# Fitting a minibinder to a plasmid stabilization system protein

The starting design is a helical minibinder of 87 residues that rests its first and fourth helices against its target, a plasmid stabilization system protein.

Target sequence: MTYNIEISEDAYKAFKKLQKKNKKQLEIINKKIKEIMENPNHYKPLRNDMKGIRRVHIDKSFVLTYKIDGNTIIIIDFDHHDKIYLINLILESFE

Starting design: MTIREAWDRLAALLKSGKKIRPDTLRERVRELAVAIGREYPGPRGQRETKRYRRQAREAGSVIELLRTALRLLRLLKALRAEAAAAQ

Computed backbone of the complex, before any changes:
Amino acid sequence: MTYNIEISEDAYKAFKKLQKKNKKQLEIINKKIKEIMENPNHYKPLRNDMKGIRRVHIDKSFVLTYKIDGNTIIIIDFDHHDKIYLINLILESFE
Amino acid sequence: MTIREAWDRLAALLKSGKKIRPDTLRERVRELAVAIGREYPGPRGQRETKRYRRQAREAGSVIELLRTALRLLRLLKALRAEAAAAQ
Repeated sequence: MTYNIEISEDAYKAFKKLQKKNKKQLEIINKKIKEIMENPNHYKPLRNDMKGIRRVHIDKSFVLTYKIDGNTIIIIDFDHHDKIYLINLILESFE
Repeated sequence: MTIREAWDRLAALLKSGKKIRPDTLRERVRELAVAIGREYPGPRGQRETKRYRRQAREAGSVIELLRTALRLLRLLKALRAEAAAAQ
């Protein structure tokens, strides 16, 4: 199955910055995106009620998030692990 | 607004999968703090929710706002435990 890819405006801005500041990290991200296109379901969703949003660790400190919409893989964001961790803690804490 | 309603709005924002705008998150955190203070009007509830409302107002980043939200939820758990123990 062949997937199309869309990159959100926020992710695009982050990648553009990396081209100047950390080209090697951008190369790692691009390789990971190719791996995702070959097997989009490999990485598990964050939570069932988050509409199938999935994360992939990049290096030790960063996370790439994406989702699958039909035959399209949507790259949502690239951000520091701490933000994602705090969101998960908040969502778990109310219960 | 009730605590459940304020939580549902905050949770919907966090689950959206879209970039979180600081001003939107600030308002959701403020709503939660106000709701907690209304349901727990004793000295600790009032003092702590006012403190966290100020922290949310002054926060300069999404990370700071997320930390404030987590502190509010921990406060809520503590206030619920105190209320249960007073029965």

All structures and outcomes here are computed rather than measured, with each change's effect inferred from the predicted interface.

The target presents a hydrophobic helical surface made of Leu86, Ile87, Leu89, Ile90, Leu91 and Phe94. The binder covers it with side chains including Trp7 and Leu14 from helix 1, and Leu66, Leu70 and Leu73 from helix 4. Binder Lys15 and Lys19 add salt bridges to target Asp49 and Asp10, respectively.

Each design is made from, and compared with, the best one so far, called the reference.

## Design 1: Lys15Asn and Leu70Ile

In binder helix 1, Lys15 pairs with target Asp49 and touches Leu91. In helix 4, Leu70 lies against target Leu89 and Ile90. How do Lys15Asn and Leu70Ile together affect affinity?

Result: Predicted affinity decreases, and the starting design remains the reference. The variant cannot be placed reliably on the target. Neutral asparagine cannot form the salt bridge, and isoleucine branches closer to the backbone than leucine, so either change could be responsible.

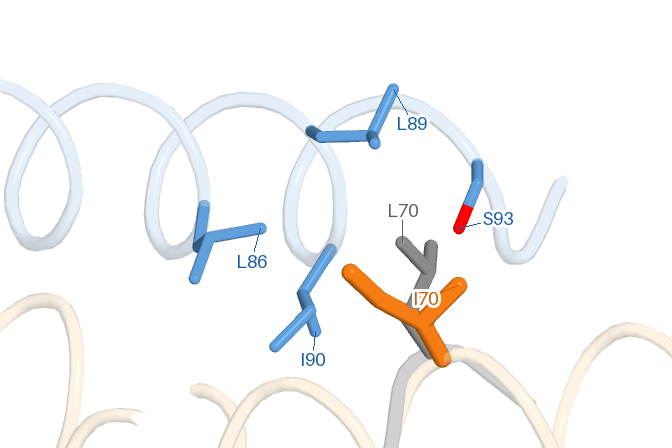
Leu70Ile near target Leu86, Leu89, Ile90 and Ser93, with the old side chain gray, the new one orange and target residues blue. Throughout, dashed lines are the polar contacts of just the one model drawn; the text goes by what most predictions agree on, which may be fewer bonds.

## Design 2: Leu14Phe

Leu14, in binder helix 1, nestles against target Ile87, Ile90 and Leu91. Suppose you need a binder at least as good as the reference. Does Leu14Phe clear that bar?

Result: Yes, it is predicted to match the reference, though the change is not kept. Phenylalanine touches the same residues. Binder Lys19 gains a salt bridge to target Asp77, while binder Lys15 loses contact with target Leu91. The patch apparently accepts either hydrophobic shape.

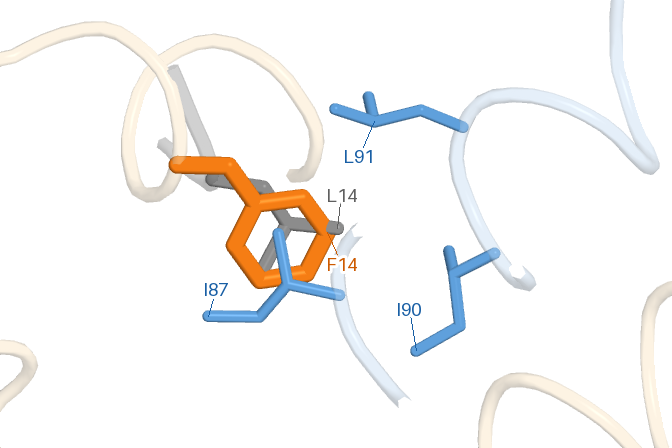
Leu14Phe beside target Ile87, Ile90 and Leu91.

## Design 3: Trp7Tyr and Ala11Trp

Binder Trp7 covers target Ile90, Leu91 and Phe94. One turn along helix 1, Ala11 just grazes target Leu91. What is the binding outcome of combining Trp7Tyr with Ala11Trp?

Result: A predicted reduction, so neither change is kept. No dependable arrangement of the complex emerges. Tryptophan at 11 may crowd the interface, or tyrosine's hydroxyl may suit the hydrophobic surface poorly, but this pair cannot separate the two effects.

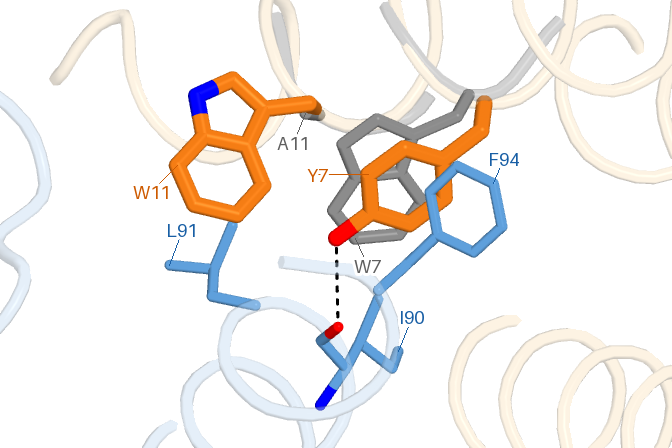
Trp7Tyr and Ala11Trp with target Ile90, Leu91 and Phe94.

## Design 4: Trp7Phe

Trp7Phe puts a smaller aromatic ring where the binder's tryptophan meets target Ile90, Leu91 and Phe94. How does this change binding?

Result: It leaves predicted binding about as it is, and the reference stands. Phenylalanine retains only the contact with target Phe94, which suggests that tryptophan's broader reach brings little net benefit.

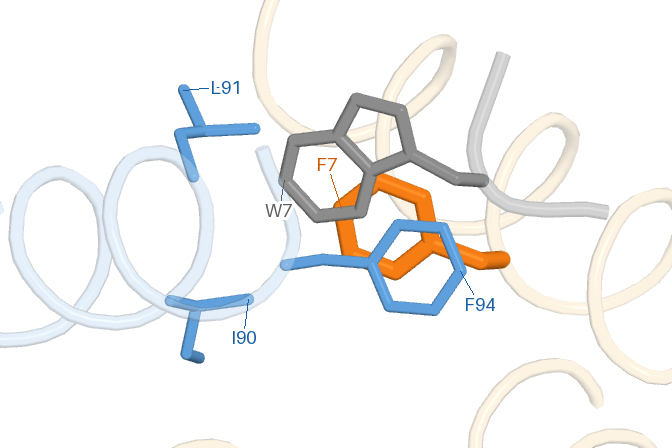
Trp7Phe beside target Ile90, Leu91 and Phe94.

## Design 5: Thr68Val

Thr68, in binder helix 4, makes no consistent contact with the target. Thr68Val exchanges its hydroxyl for a methyl group. What is the effect on affinity?

Result: There is no discernible effect on predicted affinity, and threonine stays. Valine does not engage the target either. Salt bridges appear from binder Arg4 to target Glu95 and from binder Lys19 to target Asp77, a reminder that extra modelled contacts need not mean a better design.

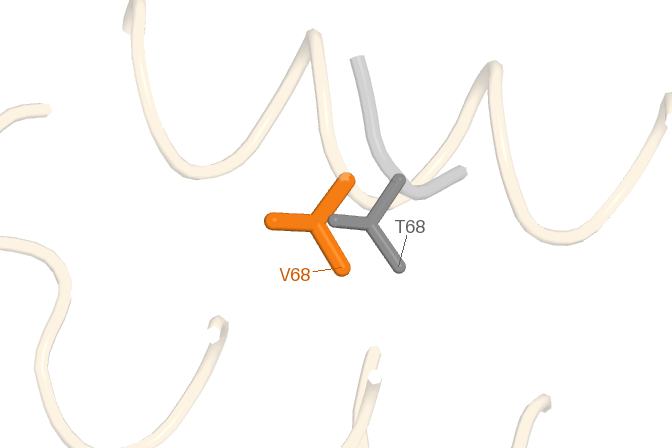
Thr68Val, with no target residue close enough to be drawn.

## Design 6: Arg4His

Arg4, near the start of binder helix 1, leans on target Phe94. Is the Arg4His variant at least as good as the reference?

Result: Yes, the two are about level in the prediction, and the reference is unchanged. The shorter histidine only brushes target Phe94. Binder Lys19 pairs with target Asp77 but also approaches the target's positively charged Lys83. Arginine's contact seems to contribute little.

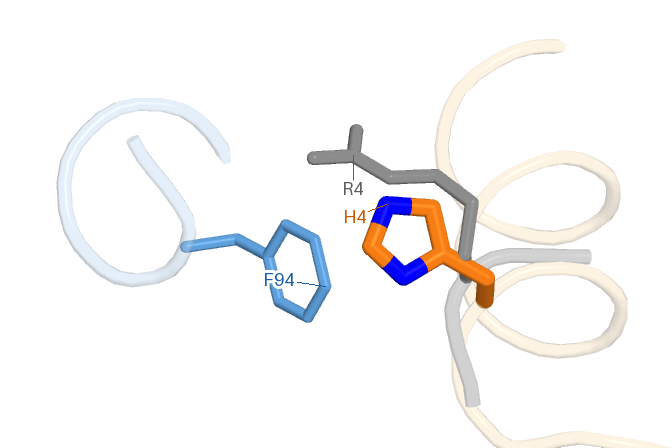
Arg4His next to target Phe94.

## Design 7: Ala11Gln

Ala11Gln places a longer, polar side chain in binder helix 1, where alanine scarcely reaches target Leu91. What is the outcome for binding?

Result: No meaningful shift is predicted, so alanine remains. Glutamine makes only glancing contact with target Leu91 and Glu95, probably too little to matter.

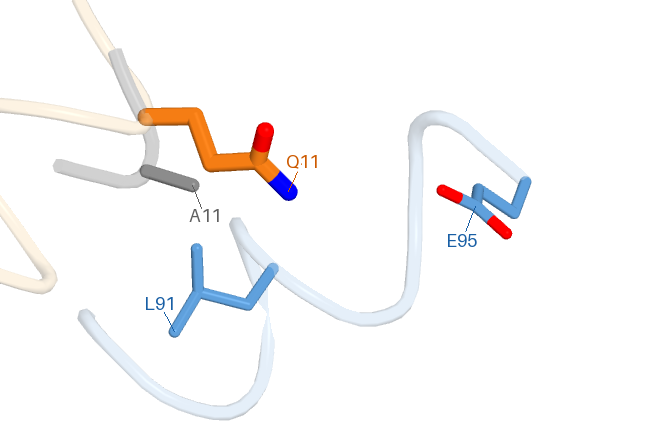
Ala11Gln with target Leu91 and Glu95.

## Design 8: Trp7Val

Trp7Val substitutes a small, branched side chain for the binder ring that spans target Ile90, Leu91 and Phe94. Briefly, what does this do to binding?

Result: It boosts predicted binding, and this design becomes the reference. Valine touches only target Phe94. Binder Ala11 now meets that ring too, binder Gly17 makes a backbone hydrogen bond to target Lys67, and binder Lys19 rests against target Asp77. Meanwhile, binder Arg4 leaves target Phe94, and binder Leu73 leaves target Ile90 and Ser93.

Phenylalanine at 7 kept the same single partner without a gain. A plausible inference is that removing the aromatic bulk lets helix 1 settle more comfortably.

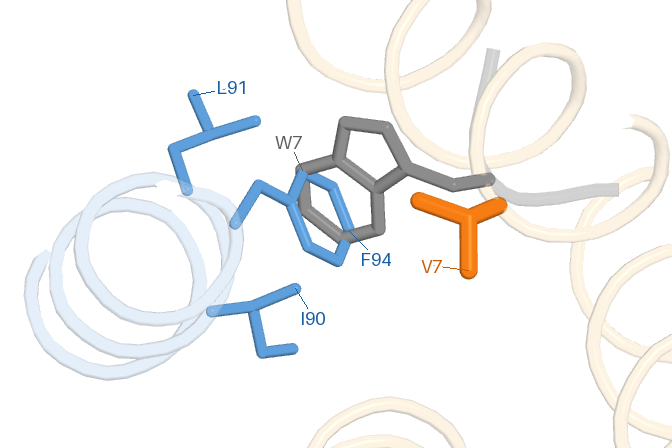
Trp7Val beside target Ile90, Leu91 and Phe94.

## Design 9: Leu10Ile and Lys15Arg

In helix 1 of the reference, Leu10 touches target Phe94. Binder Lys15 pairs with target Asp49 and lies along Met50 and Leu91. How does affinity respond to Leu10Ile plus Lys15Arg?

Result: Predicted affinity increases, and both changes join Val7 in the reference. Ile10 only skims target Ile90 and Phe94. Arg15 keeps the salt bridge and the contact with target Leu91, but loses Met50 and sits near the target's like-charged Arg47. Arginine's broad charged group may suit the aspartate, or isoleucine may adjust how the helix sits. Neither can be credited alone.

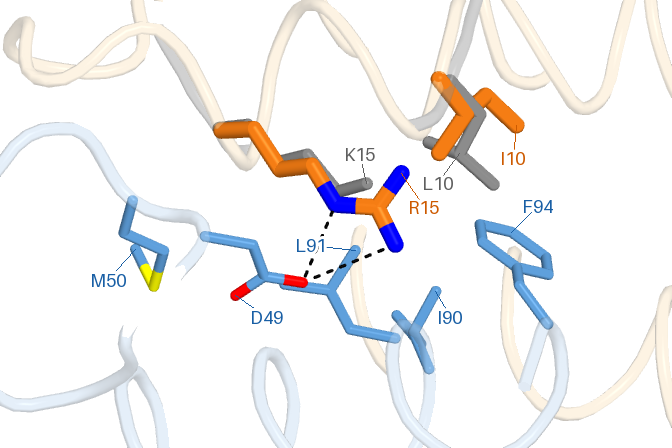
Leu10Ile and Lys15Arg with target Asp49, Met50, Ile90, Leu91 and Phe94.

## Design 10: Pro22Gln

Pro22 lies in binder helix 2, without any lasting target contact. Does Pro22Gln meet the standard set by the reference?

Result: Yes, and it is predicted to surpass it, so Gln22 is carried forward. Glutamine has no steady partner on the target either, so the contacts do not explain the gain. Replacing rigid proline might help the preceding loop position itself.

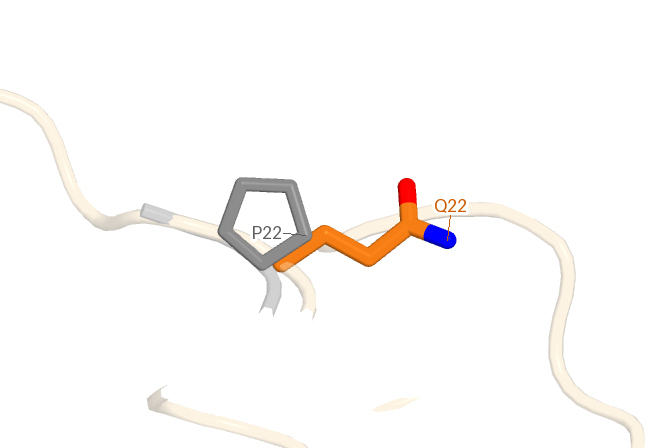
Pro22Gln, with no target residue near enough to be shown.

## Design 11: Val7Tyr

Binder Val7 sits against target Phe94. Val7Tyr gives this helix 1 position an aromatic ring tipped with a hydroxyl. What is the binding outcome?

Result: A large predicted reduction, so valine stays. Tyrosine contacts target Ile90 and Phe94 and hydrogen bonds to the backbone of Ile90 and Leu91. Binder Ile3 and Arg4 return to target Phe94, and binder Leu73 to target Ser93. However, the contacts that binder Ala11, Gly17 and Lys19 gained with valine disappear. This reversal supports the idea that a large ring at 7 holds the binder in a less favorable position.

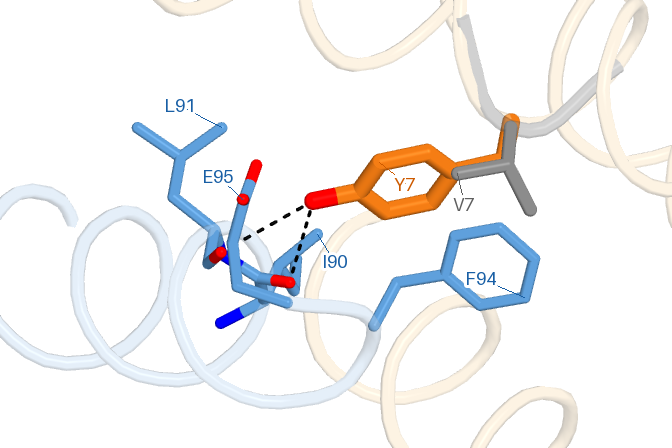
Val7Tyr with target Ile90, Leu91, Phe94 and Glu95, the old binder laid onto the new pose.

## Design 12: Arg21Tyr

Arg21, in the binder loop after helix 1, forms a salt bridge with target Asp10. In short, how does Arg21Tyr alter binding?

Result: It sharply erodes predicted binding and is not kept. Tyrosine hardly reaches target Asp10, and binder Lys19 no longer lies snugly against target Asp77. The likely cause is the loss of a positive charge facing an acidic part of the target.

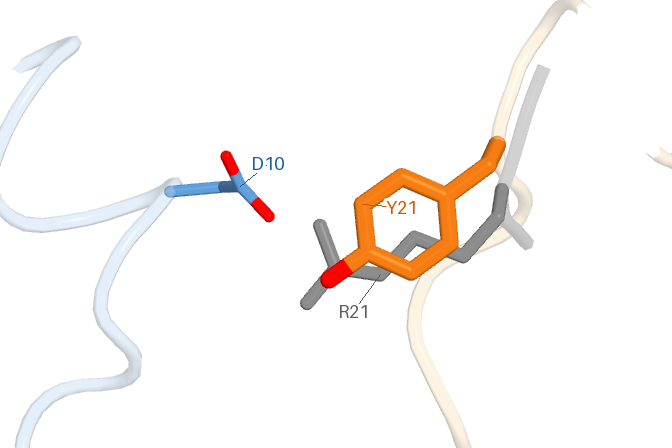
Arg21Tyr near target Asp10.

## Design 13: Arg15Asp

Arg15, in binder helix 1, pairs with target Asp49, touches Leu91 and lies near Arg47. Arg15Asp shortens the side chain and reverses its charge. What happens to affinity?

Result: Predicted affinity decreases greatly, and arginine stays. The binder's placement becomes too uncertain to read contacts from. Aspartate probably turns attraction to target Asp49 into repulsion, which the nearby Arg47 does not appear to offset.

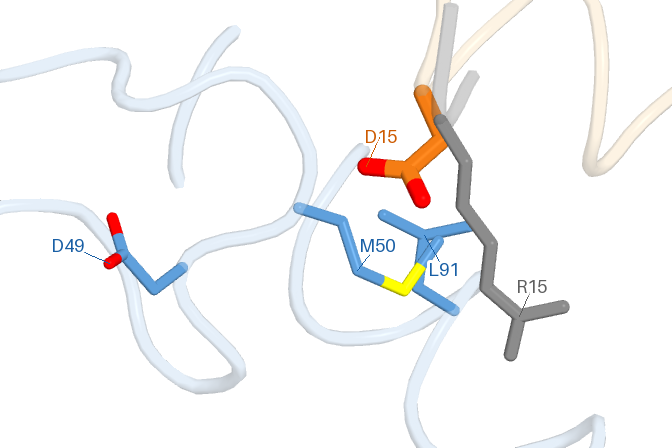
Arg15Asp with target Asp49, Met50 and Leu91.

## Design 14: Ser16Tyr

Ser16, at the end of binder helix 1, lightly touches target Lys51. If you need to equal the reference, will Ser16Tyr do?

Result: No, it is predicted to fall far short, and serine is retained. There is no trustworthy bound arrangement to show why. One possibility is that a bulky ring lacks room where the helix turns into the loop beside the target.

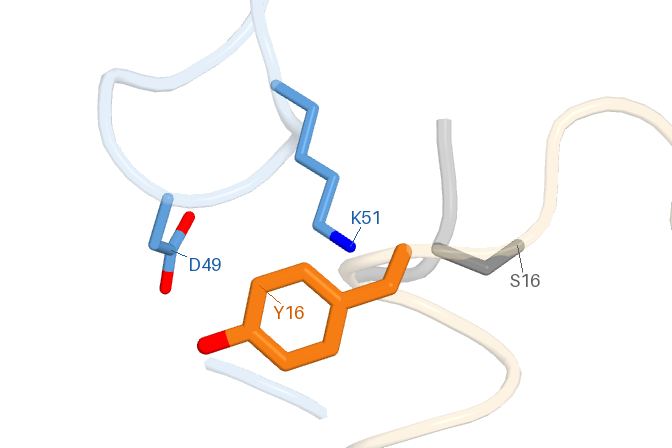
Ser16Tyr near target Asp49 and Lys51, the variant laid onto the earlier design's pose.

## Design 15: Arg15Ala

Arg15Ala leaves a neutral methyl group where the binder's arginine reaches target Asp49 and Leu91, close to Arg47. What outcome do you expect for binding?

Result: A large reduction is predicted, and the reference holds. The complex cannot be modelled with confidence. Alanine suits helices and introduces no repulsion, so the loss suggests that the long, positive side chain itself matters. That fits the aspartate result and the earlier design containing asparagine.

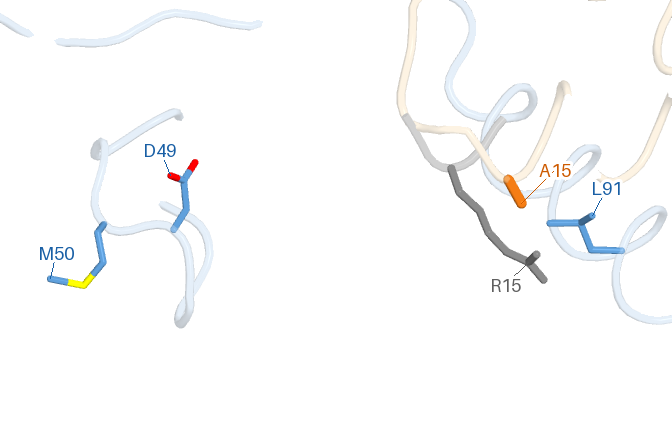
Arg15Ala with target Asp49, Met50 and Leu91.

## Design 16: Leu14Pro and Arg67Gly

Leu14, in binder helix 1, contacts target Ile87, Ile90 and Leu91. Arg67, in binder helix 4, pairs with target Asp82 and rests on Leu86. How would you sum up the effect of Leu14Pro with Arg67Gly?

Result: The pair severely erodes predicted binding, and neither change is kept. No reliable placement is found. Both changes remove interface side chains, and both proline and glycine tend to destabilize helices, so either or both could account for the loss.

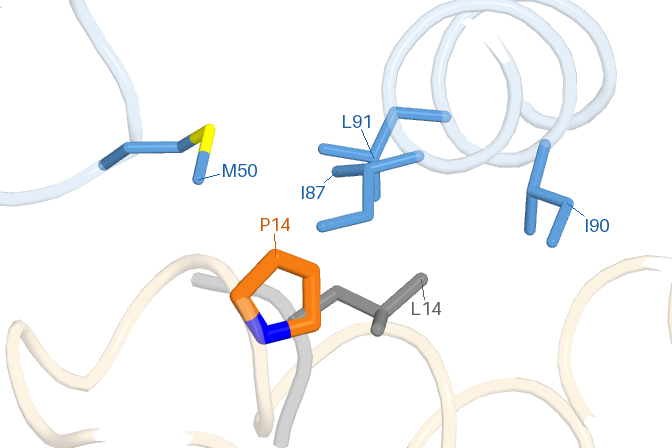
Leu14Pro with target Met50, Ile87, Ile90 and Leu91, the variant laid onto the earlier design's pose.

## The final design

The best design overall is design 10, carrying Trp7Val, Leu10Ile, Lys15Arg and Pro22Gln. Its interface is modelled with confidence, and it is predicted to bind far better than the starting design.

Final sequence: MTIREAVDRIAALLRSGKKIRQDTLRERVRELAVAIGREYPGPRGQRETKRYRRQAREAGSVIELLRTALRLLRLLKALRAEAAAAQ

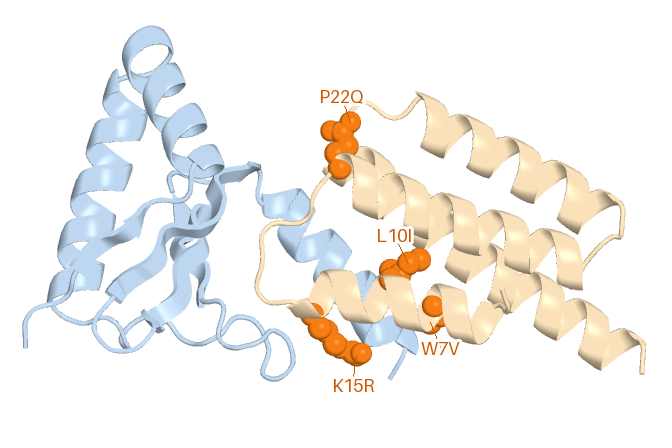
The whole final complex, with the target pale blue, the binder pale orange and side chains that differ from the start as orange spheres.

## What this target wants from a binder

The predictions favor hydrophobic cover for the target's helical surface from Leu86 to Phe94. Binder Leu14, Leu66 and Leu70 surround target Ile90, and phenylalanine is also tolerated at 14. Binder Val7, Ala11 and Leu73 meet target Phe94. At position 7, compact valine is favored over every aromatic residue tried.

Around this core, the predictions favor long, positive binder side chains facing target aspartates. The clearest cases are Arg15 with target Asp49 and Arg21 with target Asp10. Binder Lys19 also pairs with target Asp10 and Asp77, and binder Arg67 with target Asp82, though neither is tested alone. Away from direct contact, glutamine is favored over proline at binder position 22.

The predictions argue against removing or reversing the binder's charge at 15, and against tyrosine at 7, 16 or 21. On the evidence of one paired change, they also discourage helix-breaking residues in the two contact helices.